The target was a Ruminococcus protein containing an Ogr/Delta-type zinc finger domain. Its site combined a helical face, where nonpolar side chains lay among lysines, with neighboring strands and loops that exposed valine, proline and aromatic residues.

Target sequence: MTKQNVRCDACGCAFVPEPKTQREGEIEYSFFNCDYCGKAYIVSVTDAALRRSIRKYRSLAEKLKGKPLSEETLRDVTVLKDANTKRAAELRQMYIREE

Starting minibinder, 94 residues: DDDDDDDDDKAFLLLIKIFLDEFIFFSILENGPFREIEKSDIIFEVSADEDGDLILYIYYNGSKRPKNYDILAYNIREYARLFGFNIARIEIRQ

Modelled complex:
Amino acid sequence: MTKQNVRCDACGCAFVPEPKTQREGEIEYSFFNCDYCGKAYIVSVTDAALRRSIRKYRSLAEKLKGKPLSEETLRDVTVLKDANTKRAAELRQMYIREE
Amino acid sequence: DDDDDDDDDKAFLLLIKIFLDEFIFFSILENGPFREIEKSDIIFEVSADEDGDLILYIYYNGSKRPKNYDILAYNIREYARLFGFNIARIEIRQ
């Protein structure tokens, strides 16, 4: 199994990340910690609705393989992406402040 | 116009780029190594091979050197994996 070293930007030590996923109700956290100083690196914070919405976005993108992008489809995916981005930012800010 | 789309999956790759764009920027701002970078300093390109493996190219064109590409690359791959995208390769260049 290939192991990827990263360097912690707080303490400078190299470590191999071991990401964890935890759920608290509908909220899912994905993160990893520096082995040496413990700094948490948040990958994502999502709720169930956001996870479903992101999967819908990917599904729509897959349906466009080999097809042109119509103005209506672009409009629909932009609305969905904007909503997903806004919700993701809200969740991330909420939980990062709560460290 | 339309003939080009049949060969390269341009719409699909554009939507993947759009999906990743804001996450990559958030990751840059929150993970330290690129805190001094503006969004316009980073250019992203997404391609796929015939197996559907995504290749992400990140070009940094700012005046300051980022310190830690490997955390950025790891966060992007892990985020993508969590949502069903397999990024086989990330290239980060200045």
């Amino acid at each position: 199994m290939t192991k990827q070293n990263v360097r912690c930007d707080a303490c400078g030590c190299a470590f191999v990340p071991e990401p964890k996923t935890q759920r608290e109700g509908e909220i899912e956290y994905s993160f990893f910690n520096c082995d040496y100083c413990g700094k948490a690196y948040i990958v994502s914070v999502t709720d169930a609705a956001l996870r479903r919405s992101i999967r819908k976005y990917r599904s729509l993108a897959e349906k466009l393989k080999g097809k042109p992008l119509s103005e209506e489809t672009l409009r629909d995916v932009t609305v969905l992406k904007d909503a997903n981005t806004k919700r993701a930012a809200e969740l991330r800010q909420m939980y990062i402040r709560e460290e | 116009d339309d003939d080009d789309d049949d060969d390269d999956d341009k719409a699909f790759l554009l939507l993947i780029k759009i999906f990743l764009d804001e996450f990559i920027f958030f990751s840059i701002l929150e993970n330290g190594p690129f805190r001094e970078i503006e969004k316009s300093d980073i250019i992203f390109e997404v391609s796929a091979d015939e197996d559907g493996d995504l290749i992400l190219y990140i070009y940094y064109n700012g005046s300051k050197r980022p310190k830690n590409y490997d955390i950025l690359a790891y966060n992007i791959r892990e985020y993508a994996r969590l949502f069903g995208f397999n990024i086989a390769r990330i290239e980060i260049r200045q």

All structures and effects on binding described here were computed, and none has been tested at the bench.

The binder's first helix lay against the helical face, with Ala11, Phe12, Leu15 and Phe19 covering the patch around target Tyr57, Ala61 and Leu64. Binder Glu22 formed a salt bridge with target Lys81. The second helix crossed the strands, meeting target Val6, Phe32 and Val43. Each candidate was made by mutating the incumbent, the best binder up to that point.

D8K/L15V/F83Y was predicted to be helpful and became the incumbent. In the first helix, the smaller Val15 kept leucine's contacts with target Tyr57, Ala61, Leu64 and Val77. In the second, Tyr83 packed against target Ile54 and Tyr57 and hydrogen-bonded to Asn84, while binder Lys8 found no steady partner. The added hydroxyl was a plausible source of the gain, though it was not tested alone.

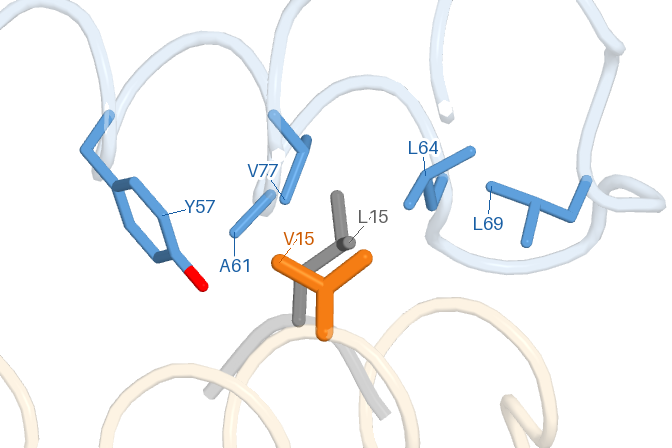
L15V is shown near target Tyr57, Ala61, Leu64 and Val77, with the old side chain gray, the new one orange and target residues blue. In every panel, a dashed line is a polar contact in that particular model; only those that persist from model to model count as bonds in the text.

D2S/E78G/F85L was predicted to be very harmful, and the complex could not be modeled reliably. In the incumbent, Glu78 had touched target Val43, and loop residue Phe85 had covered target Tyr57 and Ala61; binder Asp2 had no lasting contact. Glycine may have loosened the second helix, and leucine may have been a poor substitute for the ring.

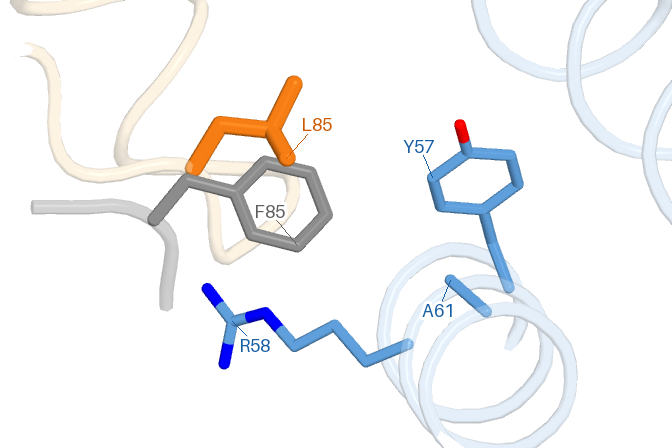
F85L is shown with target Tyr57, Arg58 and Ala61.

For D9Q/I18D/R77Y, the predicted effect was very harmful. Binder Gln9 lost aspartate's hydrogen bond to the backbone of target Gly66, and binder Tyr77 lost arginine's to target Gln4. Binder Asp18 scarcely reached target Lys81, against which isoleucine had rested. The binder's Val15 also shed contacts, suggesting a less well seated first helix.

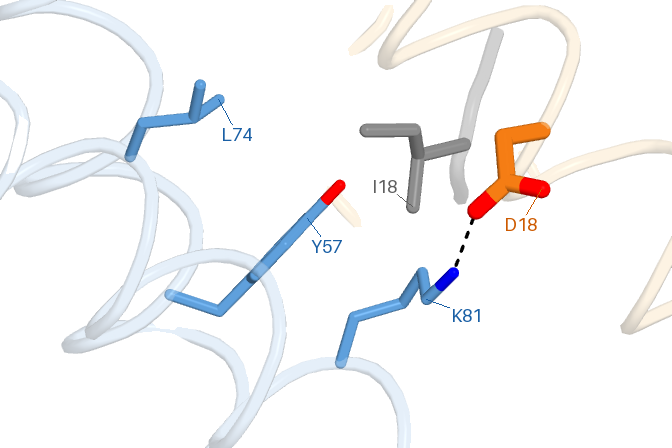
I18D is shown with target Tyr57, Leu74 and Lys81.

A11V/F12H/P33S was predicted to be harmless but no improvement, so the incumbent stayed. Binder Val11 and His12 both lost target Leu64, and the histidine also lost target Ala61. New polar contacts may have compensated: loop residue Ser33 hydrogen-bonded to target Asp9, and binder Asp70 paired with target Arg7.

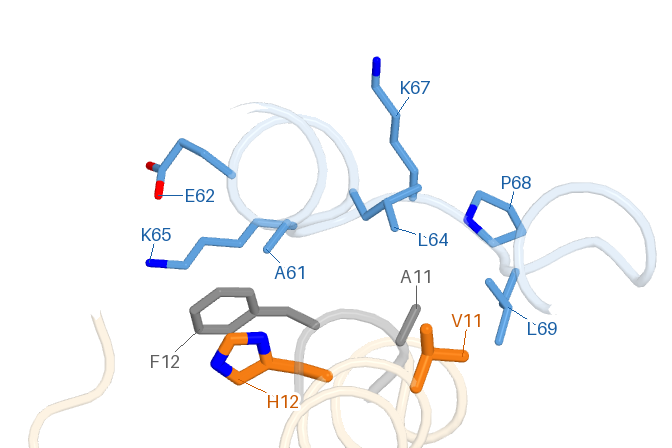
A11V and F12H appear beside target Ala61, Leu64, Lys65 and Leu69.

The prediction for S27Q/E30S/Y74I was essentially no change. Ser30, in a binder loop, gave up a salt bridge to target Arg92, while binder Gln27 remained peripheral. In the second helix, Ile74 held target Gln4, Pro17 and Phe32 but lacked tyrosine's reach to Val6 and Pro19. Neither the bridge nor the ring appeared essential here.

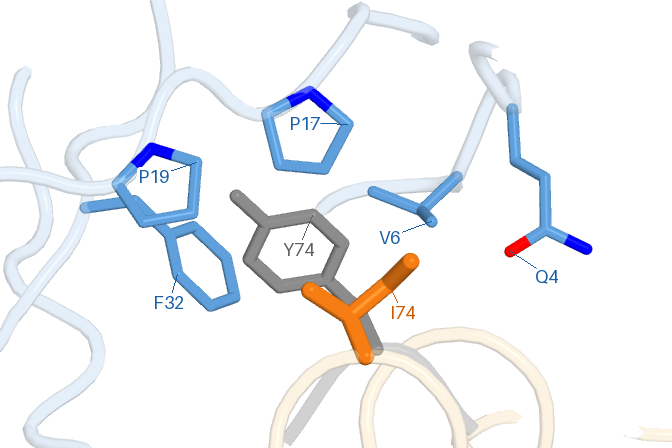
Y74I is shown with target Gln4, Val6, Pro17, Pro19 and Phe32.

Y74I/I76V/Y79L came out as harmless in the prediction and was not kept. Binder Ile74 made the same reduced contacts, and Val76, like the isoleucine before it, had no steady partner. Binder Leu79 lost target Ser44 but retained Val43, suggesting that an aliphatic side chain could serve on this nonpolar spot.

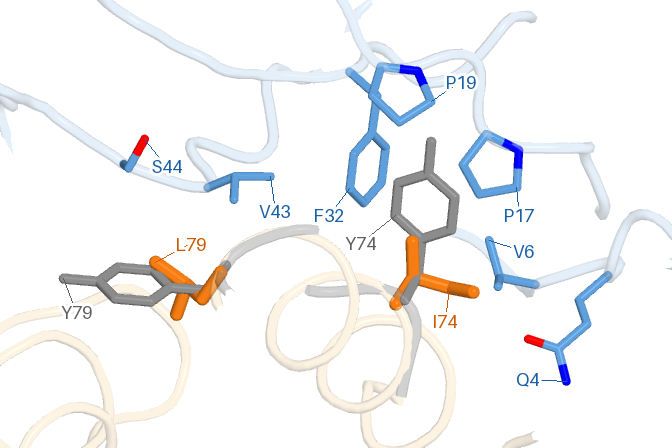
Y74I and Y79L appear beside target Pro17, Phe32, Val43 and Ser44.

V15L/E22Q/E78R was predicted to be neutral. Binder Leu15 kept most of valine's contacts, and the uncharged Gln22 still lay against target Lys81. Binder Arg78 reached target Pro19 as well as Val43, probably through its long aliphatic stem. That gain may have been offset by the loss of binder Tyr83's hydrogen bond to target Asn84.

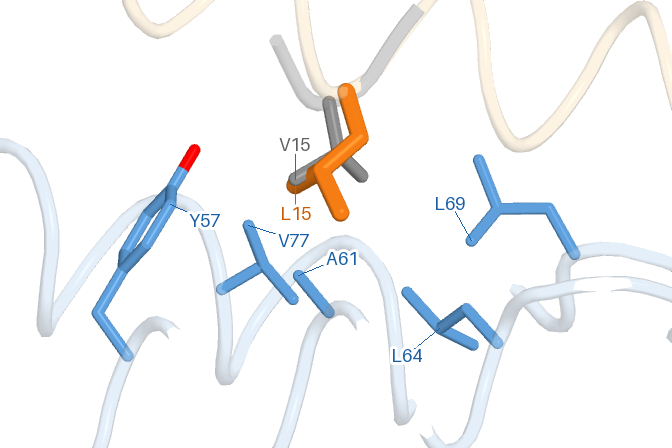
V15L is shown with target Tyr57, Ala61, Leu64 and Val77.

A harmful effect was predicted for N68E/Y79H/Y83V. Binder Val83 retained target Ile54 but lost Tyr57 and the bond to Asn84. Binder Glu68 brought a negative charge against target Asp9. Either could have outweighed the new hydrogen bond from binder His79 to the backbone of target Val43.

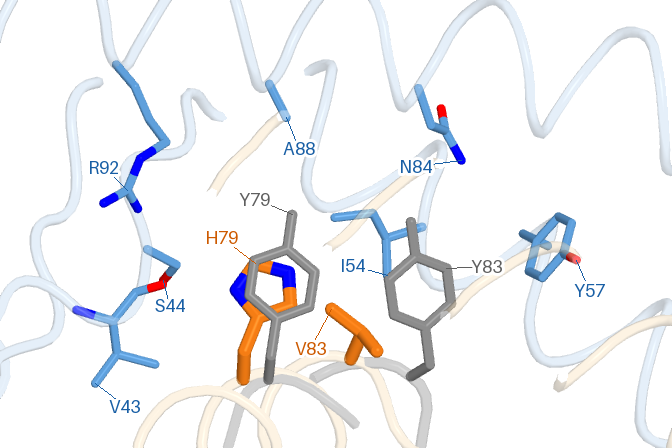
Y83V and Y79H appear beside target Val43, Ser44, Ile54, Tyr57 and Asn84.

D9W/Y79D/G84D was predicted to be very harmful, leaving no dependable binding arrangement. The mutations removed the aspartate that had bonded to target Gly66 and put a charge where tyrosine had covered target Val43 and Ser44. Binder Gly84 had only grazed target Arg58, but its loop may have needed glycine's flexibility.

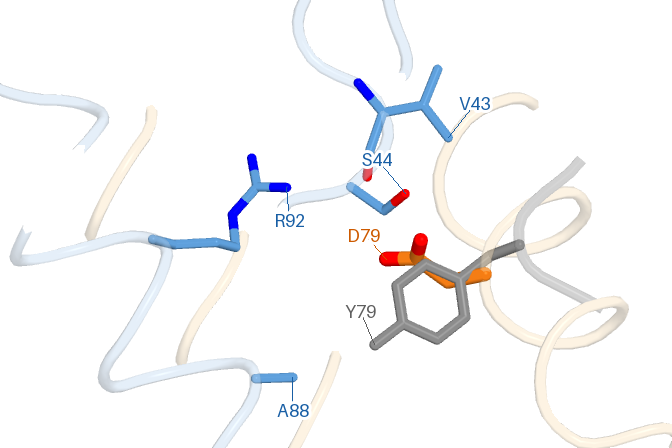
Y79D is shown with target Val43, Ser44, Ala88 and Arg92.

F19L/N68H/R77Y, predicted to be helpful, was carried forward as the incumbent. Early in the second helix, His68 settled against target Asp9, which asparagine had only brushed; an imidazole ring can be a good partner for a carboxylate. Binder Leu19 preserved the contact with target Tyr57, whereas binder Tyr77 gave up the bond to target Gln4. Histidine offered the most visible explanation, but its contribution was not isolated.

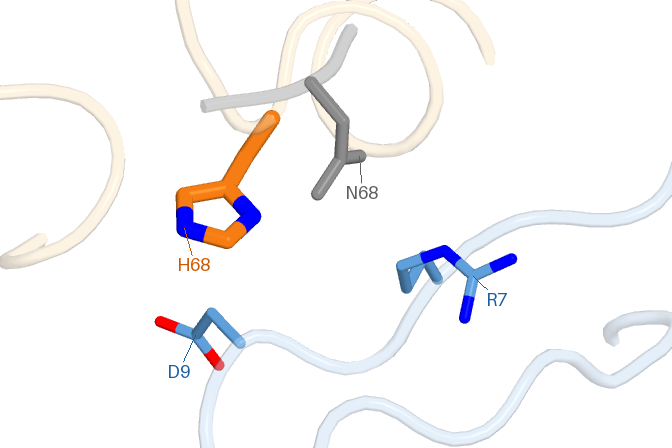
N68H is shown with target Arg7 and Asp9.

E22Q/I90Y was predicted to be harmless, without displacing the incumbent. Binder Gln22 replaced the salt bridge to target Lys81 with a hydrogen bond and removed a like charge near target Asp82. On a binder strand, Tyr90 turned a glancing contact with target Gln4 into packing and a backbone hydrogen bond. The binder shifted and lost some first-helix contacts, perhaps canceling those gains.

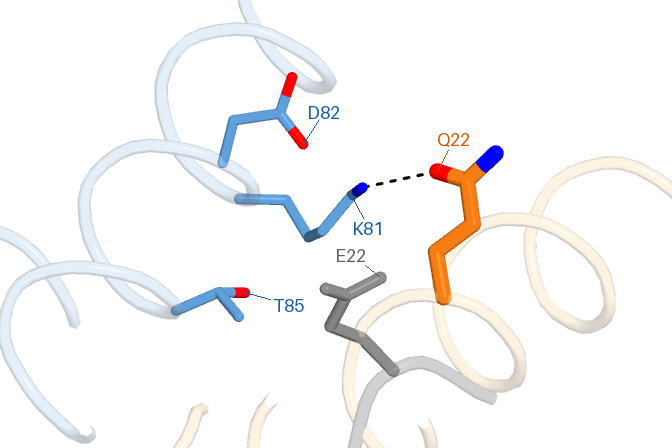
E22Q is shown with target Lys81, Asp82 and Thr85.

The pair D9P/A11E was predicted to be very harmful. Proline lost the hydrogen bond to target Gly66. Glutamate placed a charge where alanine had fitted against target Leu64 and Leu69, and kept only the latter. The binder moved and its Val15 came off target Tyr57, consistent with disruption of the nonpolar patch.

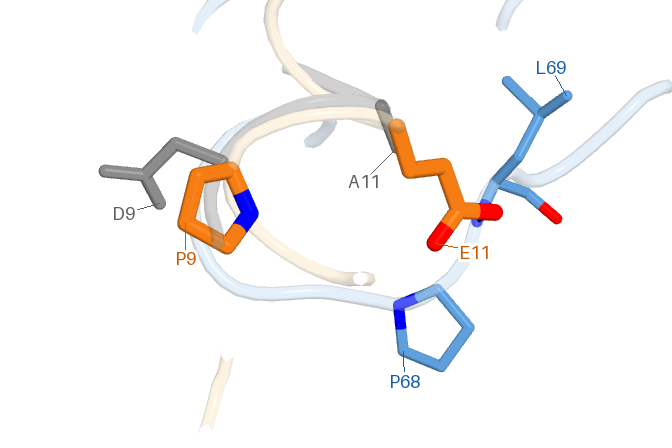
A11E and D9P appear near target Pro68 and Leu69, with the old binder overlaid on the new pose.

I18L/Y74I/Y83F also had a very harmful predicted effect. Binder Leu18 largely withdrew from target Lys81, and binder Ile74 traded target Pro19 for Val6. Binder Phe83 still met target Ile54, Tyr57 and Asn84, but without the hydrogen bond, and binder Leu19 left target Tyr57. These modest changes did not fully explain so large a penalty.

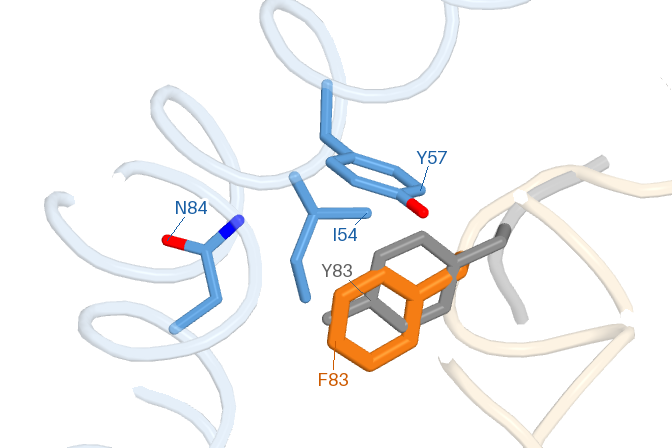
Y83F is shown with target Ile54, Tyr57 and Asn84.

V15M/D70F/Y77R was predicted to be harmful. Binder Met15 added target Leu60 to valine's contacts, binder Phe70 touched target Gln4 as well as Val6, and binder Arg77 merely grazed target Thr2. The binder's Phe12 lost target Leu64, possibly crowded by methionine, but the contacts gave no clear cause.

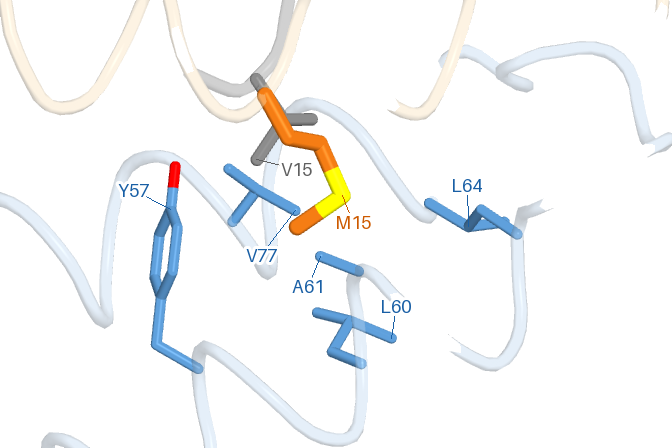
V15M is shown with target Tyr57, Leu60, Ala61, Leu64 and Val77.

With E22W/Y77F/Y83E the predicted effect was very harmful, and no trustworthy complex emerged. Bulky tryptophan removed the charge that had paired with target Lys81, while glutamate replaced the ring lying on target Ile54 and Tyr57. Both seemed likelier causes than the mutation of binder Tyr77, which had lacked a steady contact.

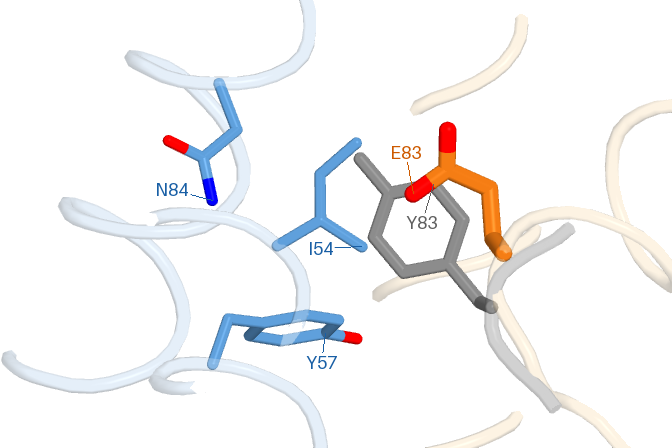
Y83E is shown with target Ile54, Tyr57 and Asn84.

I18R/E22D/Y83F was predicted to be harmless and left the incumbent in place. Binder Arg18 lost target Lys81, but binder Asp22 maintained the salt bridge to it. In a shifted pose, binder Phe83 exchanged target Tyr57 and the hydrogen bond for packing among target Leu50, Ile54, Asn84 and Ala88. The tyrosine hydroxyl thus seemed dispensable in some settings.

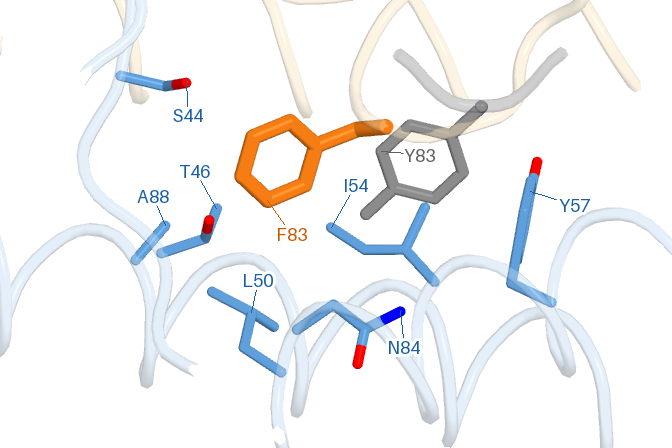
Y83F appears among target Leu50, Ile54, Tyr57, Asn84 and Ala88.

Modeling marked V15I/L19F/F26D as very harmful. Binder Ile15 lost target Ala61, although Phe19 stayed on target Tyr57. The binder's Ala11 and Phe12 both left target Leu64, and its Tyr83 lost the bond to target Asn84. Enlarging two side chains a turn apart may have unsettled the helix. Binder position 26 had no steady contact before or after, so any cost of aspartate there was unexplained.

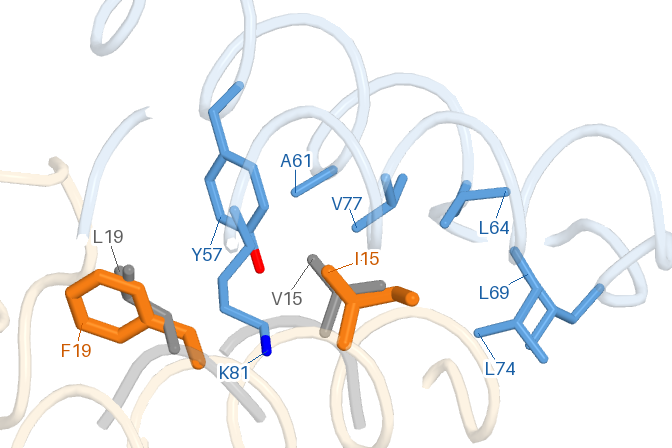
V15I and L19F appear beside target Tyr57, Ala61, Leu64 and Val77.

E22D/E78M was predicted to be very helpful and became the incumbent. Glutamate at binder position 78 had touched target Pro19 and Val43; methionine also reached Ser30, Phe31 and Phe32. A flexible, uncharged chain probably suited this largely nonpolar surface better. Binder Asp22 kept the salt bridge to target Lys81 and hydrogen-bonded to Thr85, though it remained near the like charge of Asp82. Binder His68 also gained a hydrogen bond to target Asp9. Neither mutation was tested alone, so the credit could not be divided.

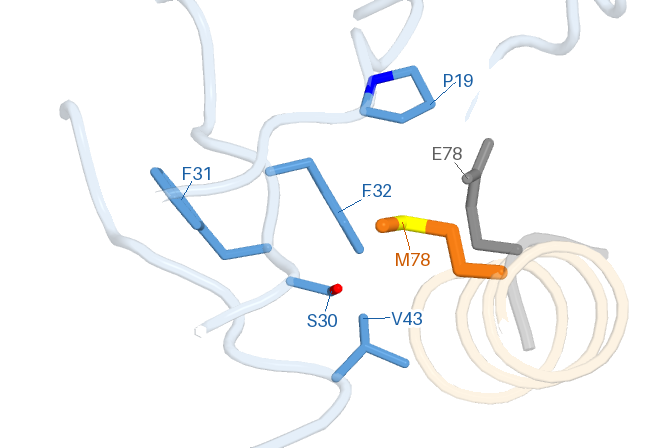
E78M is shown with target Pro19, Ser30, Phe31, Phe32 and Val43.

That candidate was the best overall, carrying D8K/L15V/F19L/E22D/N68H/R77Y/E78M/F83Y. It was predicted to be far better than the starting binder, and its interface was modeled with confidence.

Final sequence: DDDDDDDKDKAFLLVIKILLDDFIFFSILENGPFREIEKSDIIFEVSADEDGDLILYIYYNGSKRPKHYDILAYNIYMYARLYGFNIARIEIRQ

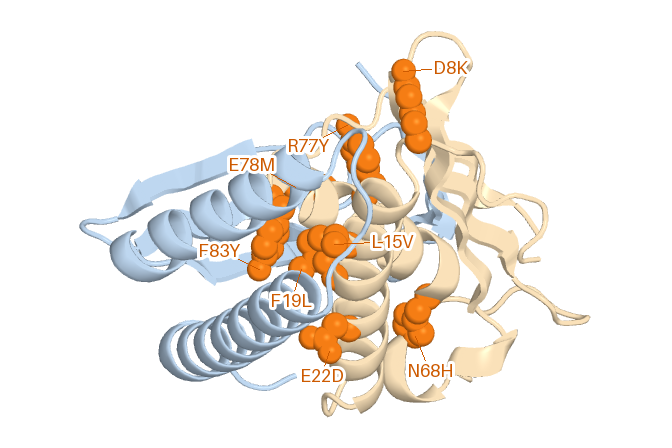
The final complex is shown with the target pale blue, the binder pale orange and side chains that differ from the start as orange spheres.

The predictions favored a binder that covered both parts of the site, although every preference was inferred from grouped mutations. On the helical face, they favored compact nonpolar residues at binder positions 11, 15 and 19, with Phe12 alongside, around target Tyr57, Ala61 and Leu64. An aromatic ring at binder position 83 suited target Ile54 and Tyr57, and tyrosine could also bond to Asn84. Over the strands, the preference was for methionine at binder position 78 and hydrophobic side chains at 74 and 79, covering the surface around target Phe32 and Val43. Polar partners completed the edges: binder Asp9 for the backbone of target Gly66, binder Asp22 for target Lys81 and Thr85, and binder His68 for target Asp9.

The predictions disfavored candidates that replaced binder Asp9, introduced acids at binder positions 11, 18, 26, 79 or 83, put glycine at 78 or removed the ring at 83. Extra bulk at 15 or 22 brought no predicted benefit, and added contacts alone were an unreliable sign of improvement.